# Reshaping a minibinder against a methyltransferase domain

The target was a methyltransferase small domain-containing protein, and the starting design was a 69-residue minibinder of two helices joined by a loop.

Target sequence: MIKSDVIESISLMKPQGNRLELPSDIKFENYAQVKNALIKAGGKYKRCGFEFTSDAAEMQQRLTSGEVVNDAKKYQYFPTPTPLAKRMVEMANIRASDYCLEPSAGQGSIAAIIRKKSEKLTCIELSHENVKVLKSLGIESLHDDFLKFNCDQRFDKIVANPPFAKNQDIDHVRHMYSLLNDGGRIVTVMSKSWVFGNQKKQVNFRQWLNSTGAKIEELGSGEFKESGTNVSSMLVTIDKTA

Starting binder: MSKKHIKRLKQIIKSYKEDLKKAEGILKGMLPLASGNGSEKWLEREYKKYVENLKESIRSFEEDLKELQ

Computed backbone of the complex, before any changes:
């Protein structure tokens, strides 16, 4: 069985006929493991690529199809499964008096649970289709881009599953923190991309997040099984101190 | 043809070694903080794994380069 991080790397390689090549614009820290997996699958290593006896795109799909490399992971957006949403809201320790924010409400998995604990809930959603779903559930939302959102209101509890693409999870978390009251708490899902990246934004985020004393829990591949996806991510809790 | 692949491998190895040096520096900066915080221990473990993966991958590329020479 090929590990999920190796499957992810294989899915990013470039098939051309019977050859599967390393992408020119992406580095795999796990290249040694990728190479071993491809050789075990019958690939012959040659010139930073792997030659198969048959179509490389089909081989790539076969090697990755036992693990769903799905549209949600590709676009880094997916619904929050109910068990995870319940856990996140419980971790937020929401009181009826708390002003709460869900900045990327989606179809309302988290928001529906928050509103059972506090009526003071602000939801923001970028997708018109998702705003329609939220409205049908009786959940008011602002059809807006959270990264451009600002208001005089500050929030006691923020619970989020932001989009991951283009380091948006970093931008969302930084913006959530700027809207958080002293003593407030953020509970959010994040990608693993910021952990190893060398972009200035990623490096600065690691240093900043460490300075907050944030608590991090790895979410296993099974946490999103109800969504039809195996995504490796983390749950981040940040307490803002005065 | 063979010269082009050798040049590519050398560029890849250099790039991976630069990443390794940065990662080792970051990890070294984490060690004083790791003893007291669970989230810092998790991040340290992930960085240790990342560093070891980079070392293994560099070694694999270096072996490939040696076989071409």
């Amino acid at each position: 069985m090929i590990k999920s991080d190796v499957i992810e790397s294989i899915s990013l390689m470039k098939p051309q006929g019977n050859r599967l090549e390393l992408p020119s614009d992406i580095k795999f820290e796990n290249y040694a493991q990728v190479k071993n997996a491809l050789i075990k699958a019958g690939g012959k290593y040659k010139r930073c690529g792997f030659e198969f006896t048959s179509d490389a795109a089909e081989m790539q799909q076969r090697l990755t199809s036992g693990e769903v490399v799905n549209d949600a992971k590709k676009y880094q957006y997916f619904p929050t499964p109910t068990p995870l949403a319940k856990r996140m809201v419980e971790m937020a320790n929401i009181r009826a008096s708390d002003y709460c924010l869900e900045p990327s409400a989606g179809q309302g998995s988290i928001a529906a649970i928050i509103r059972k604990k506090s009526e003071k809930l602000t939801c923001i959603e970028l997708s018109h289709e998702n705003v329609k779903v939220l409205k049908s559930l009786g959940i008011e939302s602002l059809h807006d881009d959270f990264l451009k959102f600002n208001c005089d209101q500050r929030f006691d509890k923020i619970v989020a599953n932001p989009p991951f693409a283009k380091n948006q999870d970093i931008d969302h978390v930084r913006h959530m923190y700027s809207l958080l009251n002293d003593g407030g708490r953020i509970v959010t899902v994040m990608s693993k991309s910021w952990v190893f990246g060398n972009q200035k934004k990623q490096v600065n985020f690691r240093q900043w997040l460490n300075s907050t004393g944030a608590k991090i829990e790895e979410l296993g591949s099974g946490e999103f099984k109800e969504s039809g996806t195996n995504v490796s991510s983390m749950l981040v809790t940040i307490d803002k101190t005065a | 043809m063979s010269k082009k692949h050798i040049k590519r491998l050398k560029q890849i190895i250099k790039s991976y070694k630069e990443d390794l040096k940065k990662a080792e520096g970051i990890l070294k900066g984490m060690l004083p903080l790791a003893s007291g915080n669970g989230s810092e221990k998790w991040l340290e473990r992930e960085y240790k794994k990342y560093v070891e993966n980079l070392k293994e991958s560099i070694r694999s590329f270096e072996e490939d380069l040696k076989e071409l020479q």

Every structure and binding outcome here came from prediction rather than experiment.

The binder lay across two patches of the target. On one, its Y16, S57 and F61 settled around the stretch from target K27 to A32, while its D19 and D64 formed salt bridges with target K27 and K35. On the other, its W42, L43, Y47 and Y50 covered a largely hydrophobic surface including target W194, V195, F196 and I216. Each mutant was compared with the parent sequence, meaning the best design up to that point.

## Mutant 1: K to E at position 48

Binder K48, in the second helix, had no stable contact with the target. Reversing its charge was expected to leave affinity intact. E48 found no partner either, which probably explains the indifference, and the substitution was not kept.

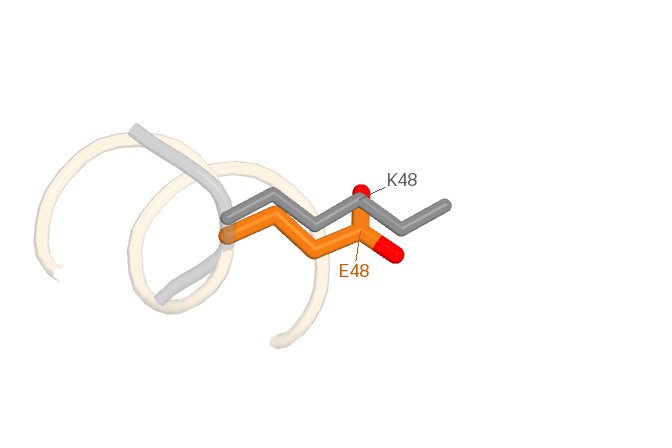
K to E at position 48, with no target residue near enough to draw; close-ups show old side chains in gray, new ones in orange and target residues in blue. In every panel, a dashed line is a polar contact in that particular model; a bond that most other predictions lack is treated as absent in the text.

## Mutant 2: S to F at position 39

Binder S39, early in the second helix, hydrogen-bonded to the backbone of target A214 and rested against K215 and I216. After the substitution, the binder showed a predicted gain in affinity, and this mutant became the parent sequence.

F39 lay against target W194, L209, N210 and I216, while binder W42 gained a hydrogen bond to target E218. In this pose, covering hydrophobic surface plausibly outweighed the lost serine bond.

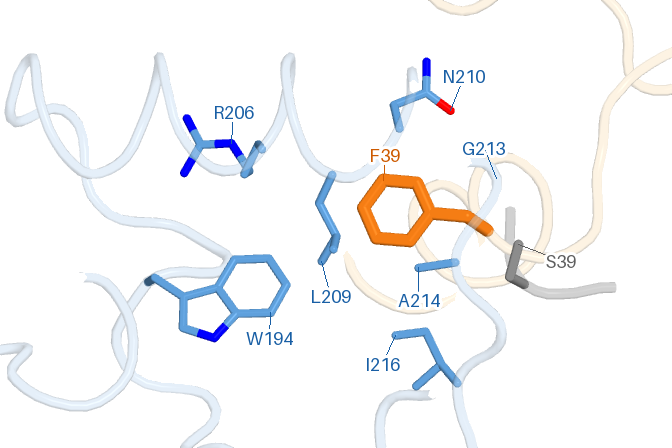
S to F at position 39, with target W194, L209, N210 and I216.

## Mutant 3: H to K at position 5

Binder H5, near the start of the first helix, leaned on target R47 and C48. The lysine variant had a predicted affinity similar to the parent's and was set aside. K5 preserved those contacts, and its positive charge came near target R19 at no apparent cost.

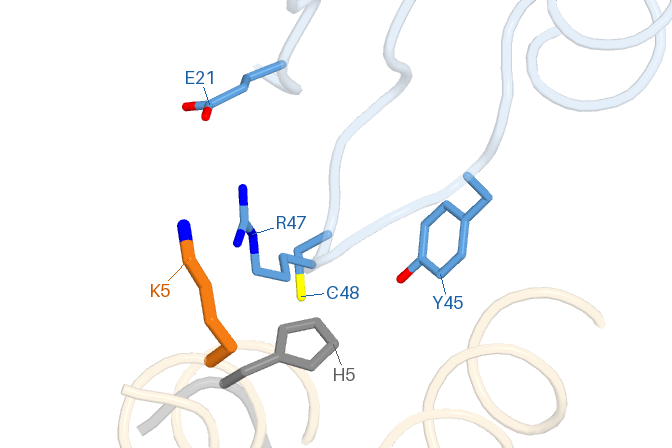
H to K at position 5, near target R47 and C48.

## Mutant 4: I to V at position 12

Binder I12, in the first helix, only grazed target C48. My read of the prediction was that shortening it probably made no real difference. V12 had no lasting target contact, suggesting that the extra carbon had contributed little. The parent stayed.

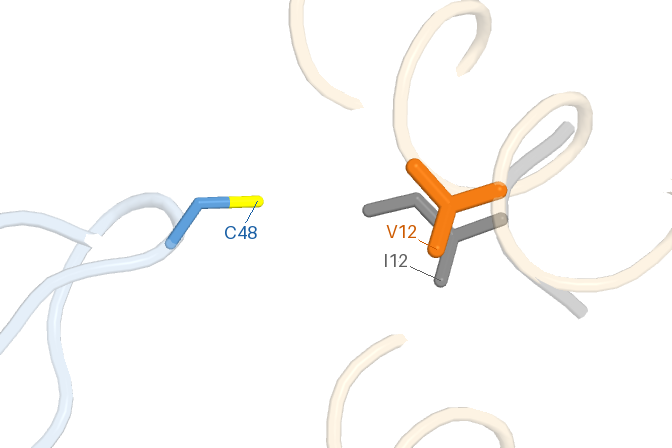
I to V at position 12, beside target C48.

## Mutant 5: N to Q at position 37

Binder N37, in the loop, brushed target N210 and G213. The computed call on glutamine was better, and it was carried forward.

Q37 itself held no steady contact, but the pose shifted. Binder F39 left target W194, L209 and N210, binder I26 reached target F196 and R206, and binder D19 gained a hydrogen bond to target N198. The benefit may have come from this reseating, though the contacts did not reveal why a longer amide caused it.

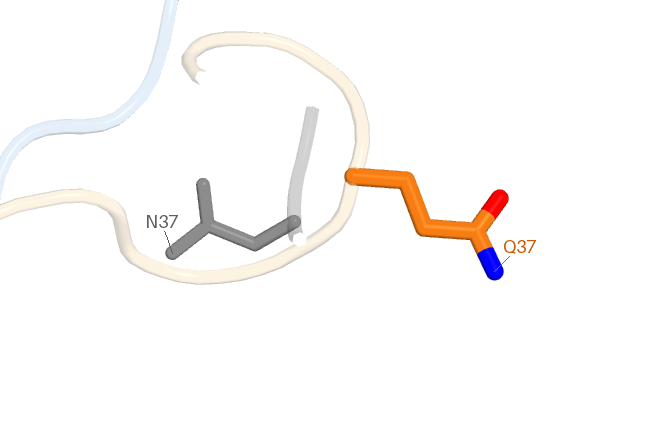
N to Q at position 37, with the old binder laid onto the new pose and no target residue close enough to draw.

## Mutant 6: H to D at position 5, E to D at 24, F to S at 39

Binder H5 touched target R47, while E24, also in the first helix, had no stable partner. F39 now lay on target I216, E217, E218 and M234. Together, the substitutions were predicted to benefit binding, and all three entered the parent sequence.

D5 formed a salt bridge with target R47, whereas D24 and S39 made no steady contacts. Elsewhere, binder L27 reached target F196, and binder S35 hydrogen-bonded to the backbone of target I216. The charge pair was an attractive explanation, but no substitution was tested alone. Phenylalanine's earlier advantage at position 39 may have depended on the earlier pose.

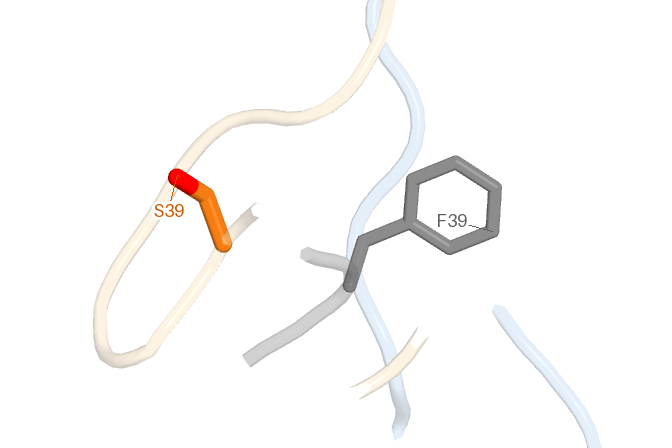
F to S at position 39, with the old binder laid onto the new pose and no target residue within drawing range.

## Mutant 7: L to W at position 27, A to M at 34, L to V at 43

Binder L27, in the first helix, rested on target F196. A34 in the loop skimmed target I216, and L43 in the second helix sat against it. The combination was expected to lower affinity sharply and was dropped.

W27 still met target F196, but V43 hardly reached I216, and M34 only grazed K215 and I216. Binder S35 lost its backbone pairing with target I216, and binder M30 lost target R206. The altered sizes may have disturbed a close fit, though no single substitution could be blamed.

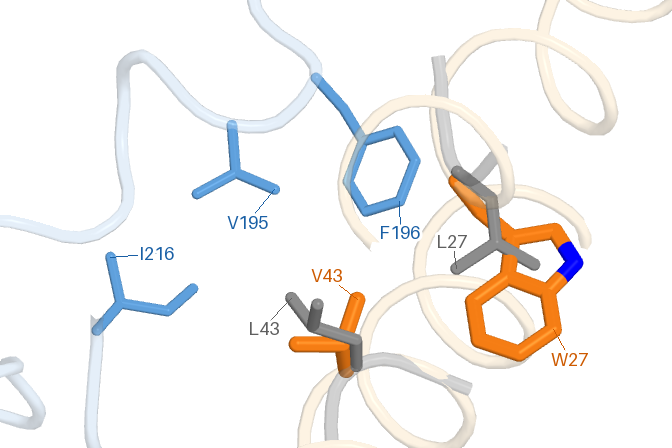
L to V at position 43 and L to W at 27, with target V195, F196 and I216.

## Mutant 8: L to F at position 33, S to K at 35, S to A at 57

Binder L33, ending the first helix, touched target L209, N210 and I216, while S35 touched K215. Both paired with the backbone of target I216. In the second helix, S57 hydrogen-bonded to the backbone of target E29, Y31 and A32. After these substitutions, predicted affinity was on a par with the parent's, so none was kept.

F33 retained the leucine's contacts and added target A214. K35 lost its hold, and A57 lost the hydroxyl's bonds. Either those bonds mattered little, or new contacts, such as binder L43 on target F196, compensated.

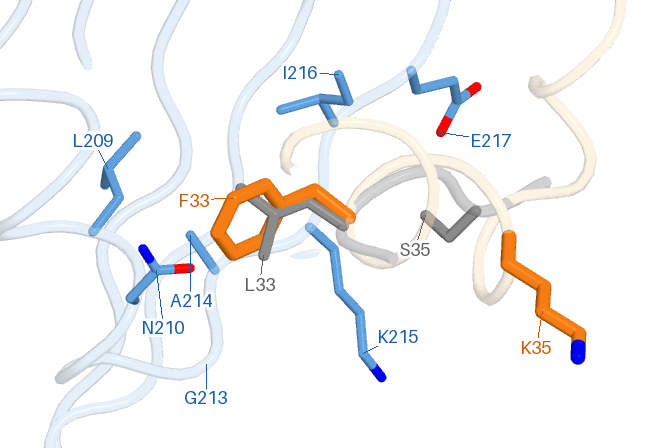
L to F at position 33 and S to K at 35, with target L209, N210, A214, K215 and I216.

## Mutant 9: E to R at position 46, S to Y at 57 and 60

Along the second helix, binder E46 formed a salt bridge with target K192, S57 bonded to the backbone around target Y31, and S60 touched target Y31 and A32. This variant's predicted affinity was far lower, and it was discarded.

R46 put a positive charge beside target K192. Y57 kept some backbone bonds, Y60 moved to target K35, and binder Y16 and Y50 lost their packing against target F28 and E29. Repulsion and crowding were both plausible causes.

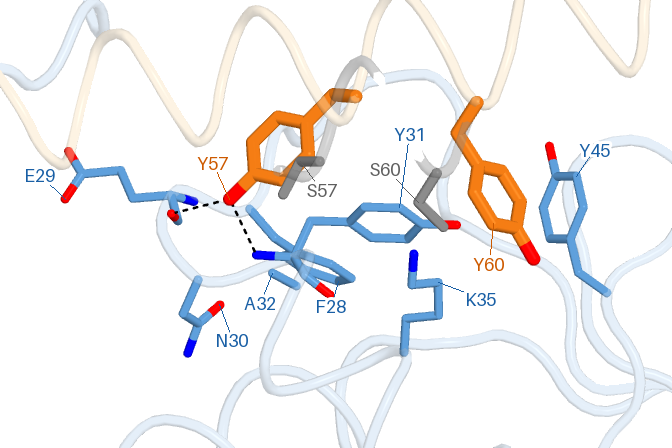
S to Y at positions 57 and 60, with target E29, Y31, A32 and K35.

## Mutant 10: M to Y at position 30

Binder M30, in the first helix, nestled against target W194, V195 and R206. I read the prediction for tyrosine as a probable large loss in affinity, and the parent stood.

Y30 hydrogen-bonded to the backbone of target R206 and touched N210, but no longer covered W194 or V195. Flexible methionine apparently fitted a hydrophobic niche that the rigid ring could not, and the new bond did not compensate.

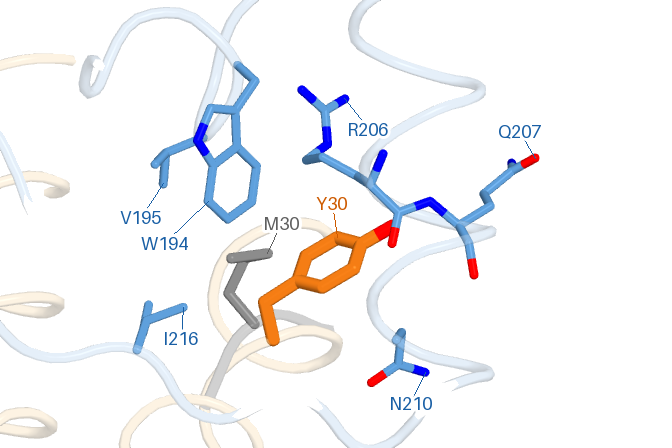
M to Y at position 30, with target W194, V195, R206 and N210.

## Mutant 11: L to S at position 27, A to K at 34, E to S at 56

Binder L27 lay on target F196, A34 brushed target I216, and E56, in the second helix, hydrogen-bonded to target Q33. The computed call was much worse, so the parent remained.

S27 still touched target F196 but offered little nonpolar surface. K34 only skimmed target K215 and I216, S56 lost the bond to Q33, and binder L43 came off target I216. As in mutant 7, changing positions 27 and 34 may have unsettled the hydrophobic patch.

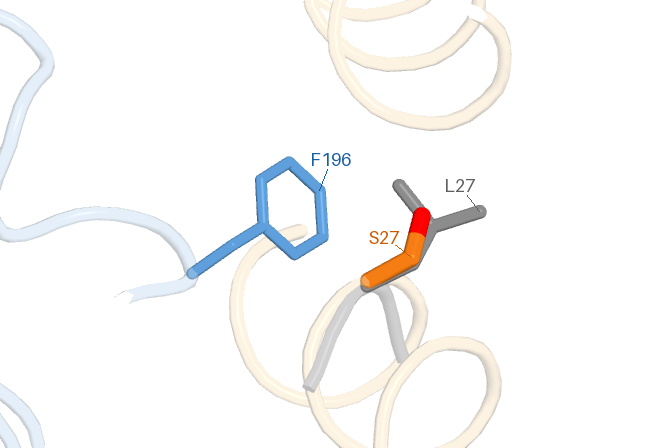
L to S at position 27, beside target F196.

## Mutant 12: S to A at position 35

Binder S35 touched target K215 and bonded to the I216 backbone through both its side chain and its own backbone. Alanine was predicted to be neutral for binding and was not adopted. A35 lost those contacts, but binder A34 and Q37 settled onto target I216, suggesting that the loop had another way to sit.

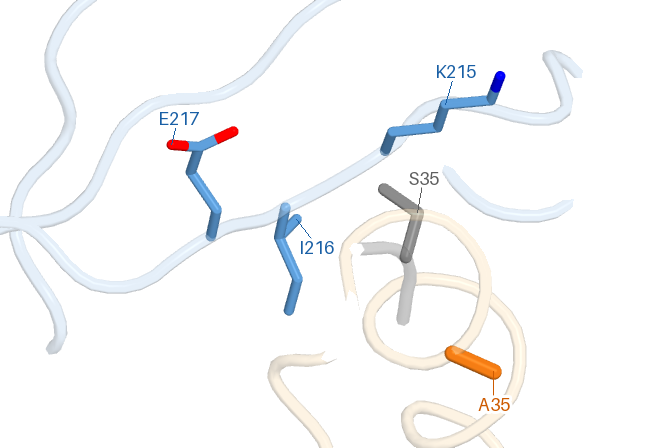
S to A at position 35, with target K215, I216 and E217.

## Mutant 13: S to A at position 60

Binder S60 sat against target Y31 and A32. Removing its hydroxyl was expected to leave affinity unchanged, and the parent was retained. A60 touched the same residues, so small size probably mattered more here than polarity.

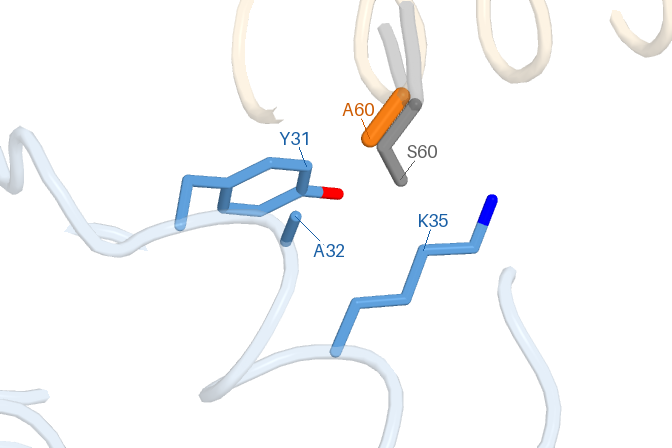
S to A at position 60, with target Y31, A32 and K35.

## Mutant 14: K to Y at position 22, L to A at 43, D to Q at 64

Binder K22, in the first helix, grazed target N198, and L43 rested on target I216. D64, late in the second helix, formed a salt bridge with target K35, hydrogen-bonded to Y31 and touched Y45. After the substitutions, the binder showed a large predicted loss in affinity, and they were dropped.

No reliable pose emerged, so new contacts could not be read. Removing a hydrophobic contact and a charge pair may have weakened both patches at once.

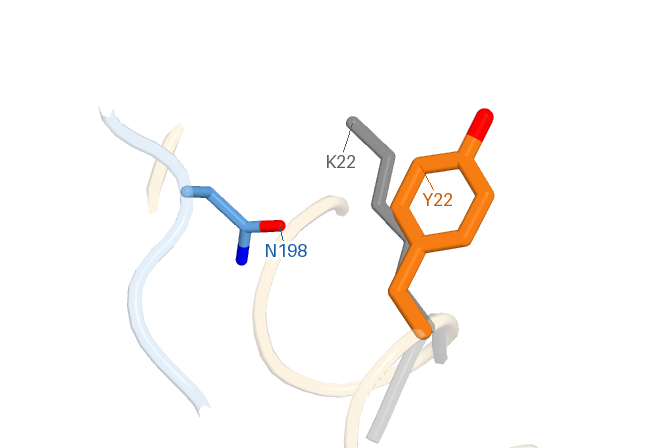
K to Y at position 22 near target N198, with the mutant laid onto the parent's pose.

## Mutant 15: E to D at position 56

Binder E56 hydrogen-bonded to target Q33. The aspartate variant had a similar predicted affinity and was not kept. The shorter D56 lost that bond and only brushed target A32, suggesting that the bond was dispensable.

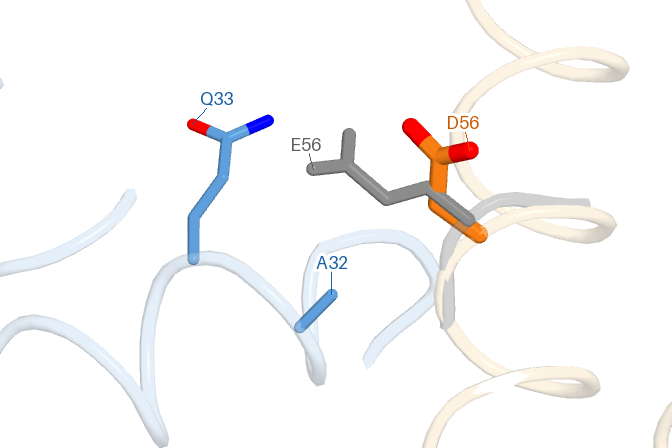
E to D at position 56, with target A32 and Q33.

## What the target wants from a binder

The best design was mutant 6, which was predicted to bind far better than the start, with a confidently modelled interface. It carried H to D at position 5, E to D at 24 and N to Q at 37, with position 39 back at serine.

Final binder: MSKKDIKRLKQIIKSYKEDLKKADGILKGMLPLASGQGSEKWLEREYKKYVENLKESIRSFEEDLKELQ

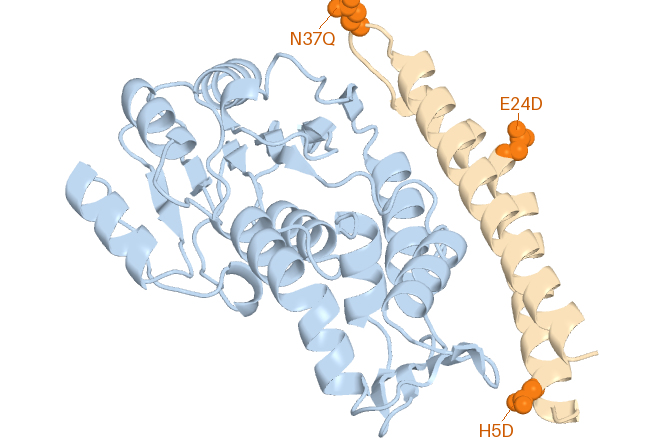
The final complex, with the target in pale blue, the binder in pale orange and side chains that differ from the start as orange spheres.

The predictions favored close hydrophobic cover of target W194, V195, F196 and I216. The clearest case was methionine at binder position 30, supported by I26, L27, L33, L43, Y47 and Y50. Glutamine at 37 seemed to help indirectly, through the pose.

Around target F28 and Y31, the favored design placed aromatic Y16 and F61 alongside small residues at 57 and 60. It also matched charges, pairing binder D5, D19, E46 and D64 with target R47, K27, K192 and K35, and binder R45 with target E218, although no pair was isolated as essential. Binder positions 12, 35, 48 and 56 tolerated the single substitutions tried.

The predictions argued most directly against tyrosine at binder position 30. With less certainty, because the substitutions came in groups, they also disfavored replacing L27, enlarging A34, shrinking L43, putting bulky rings at 57 and 60, and giving up the acids at 46 and 64.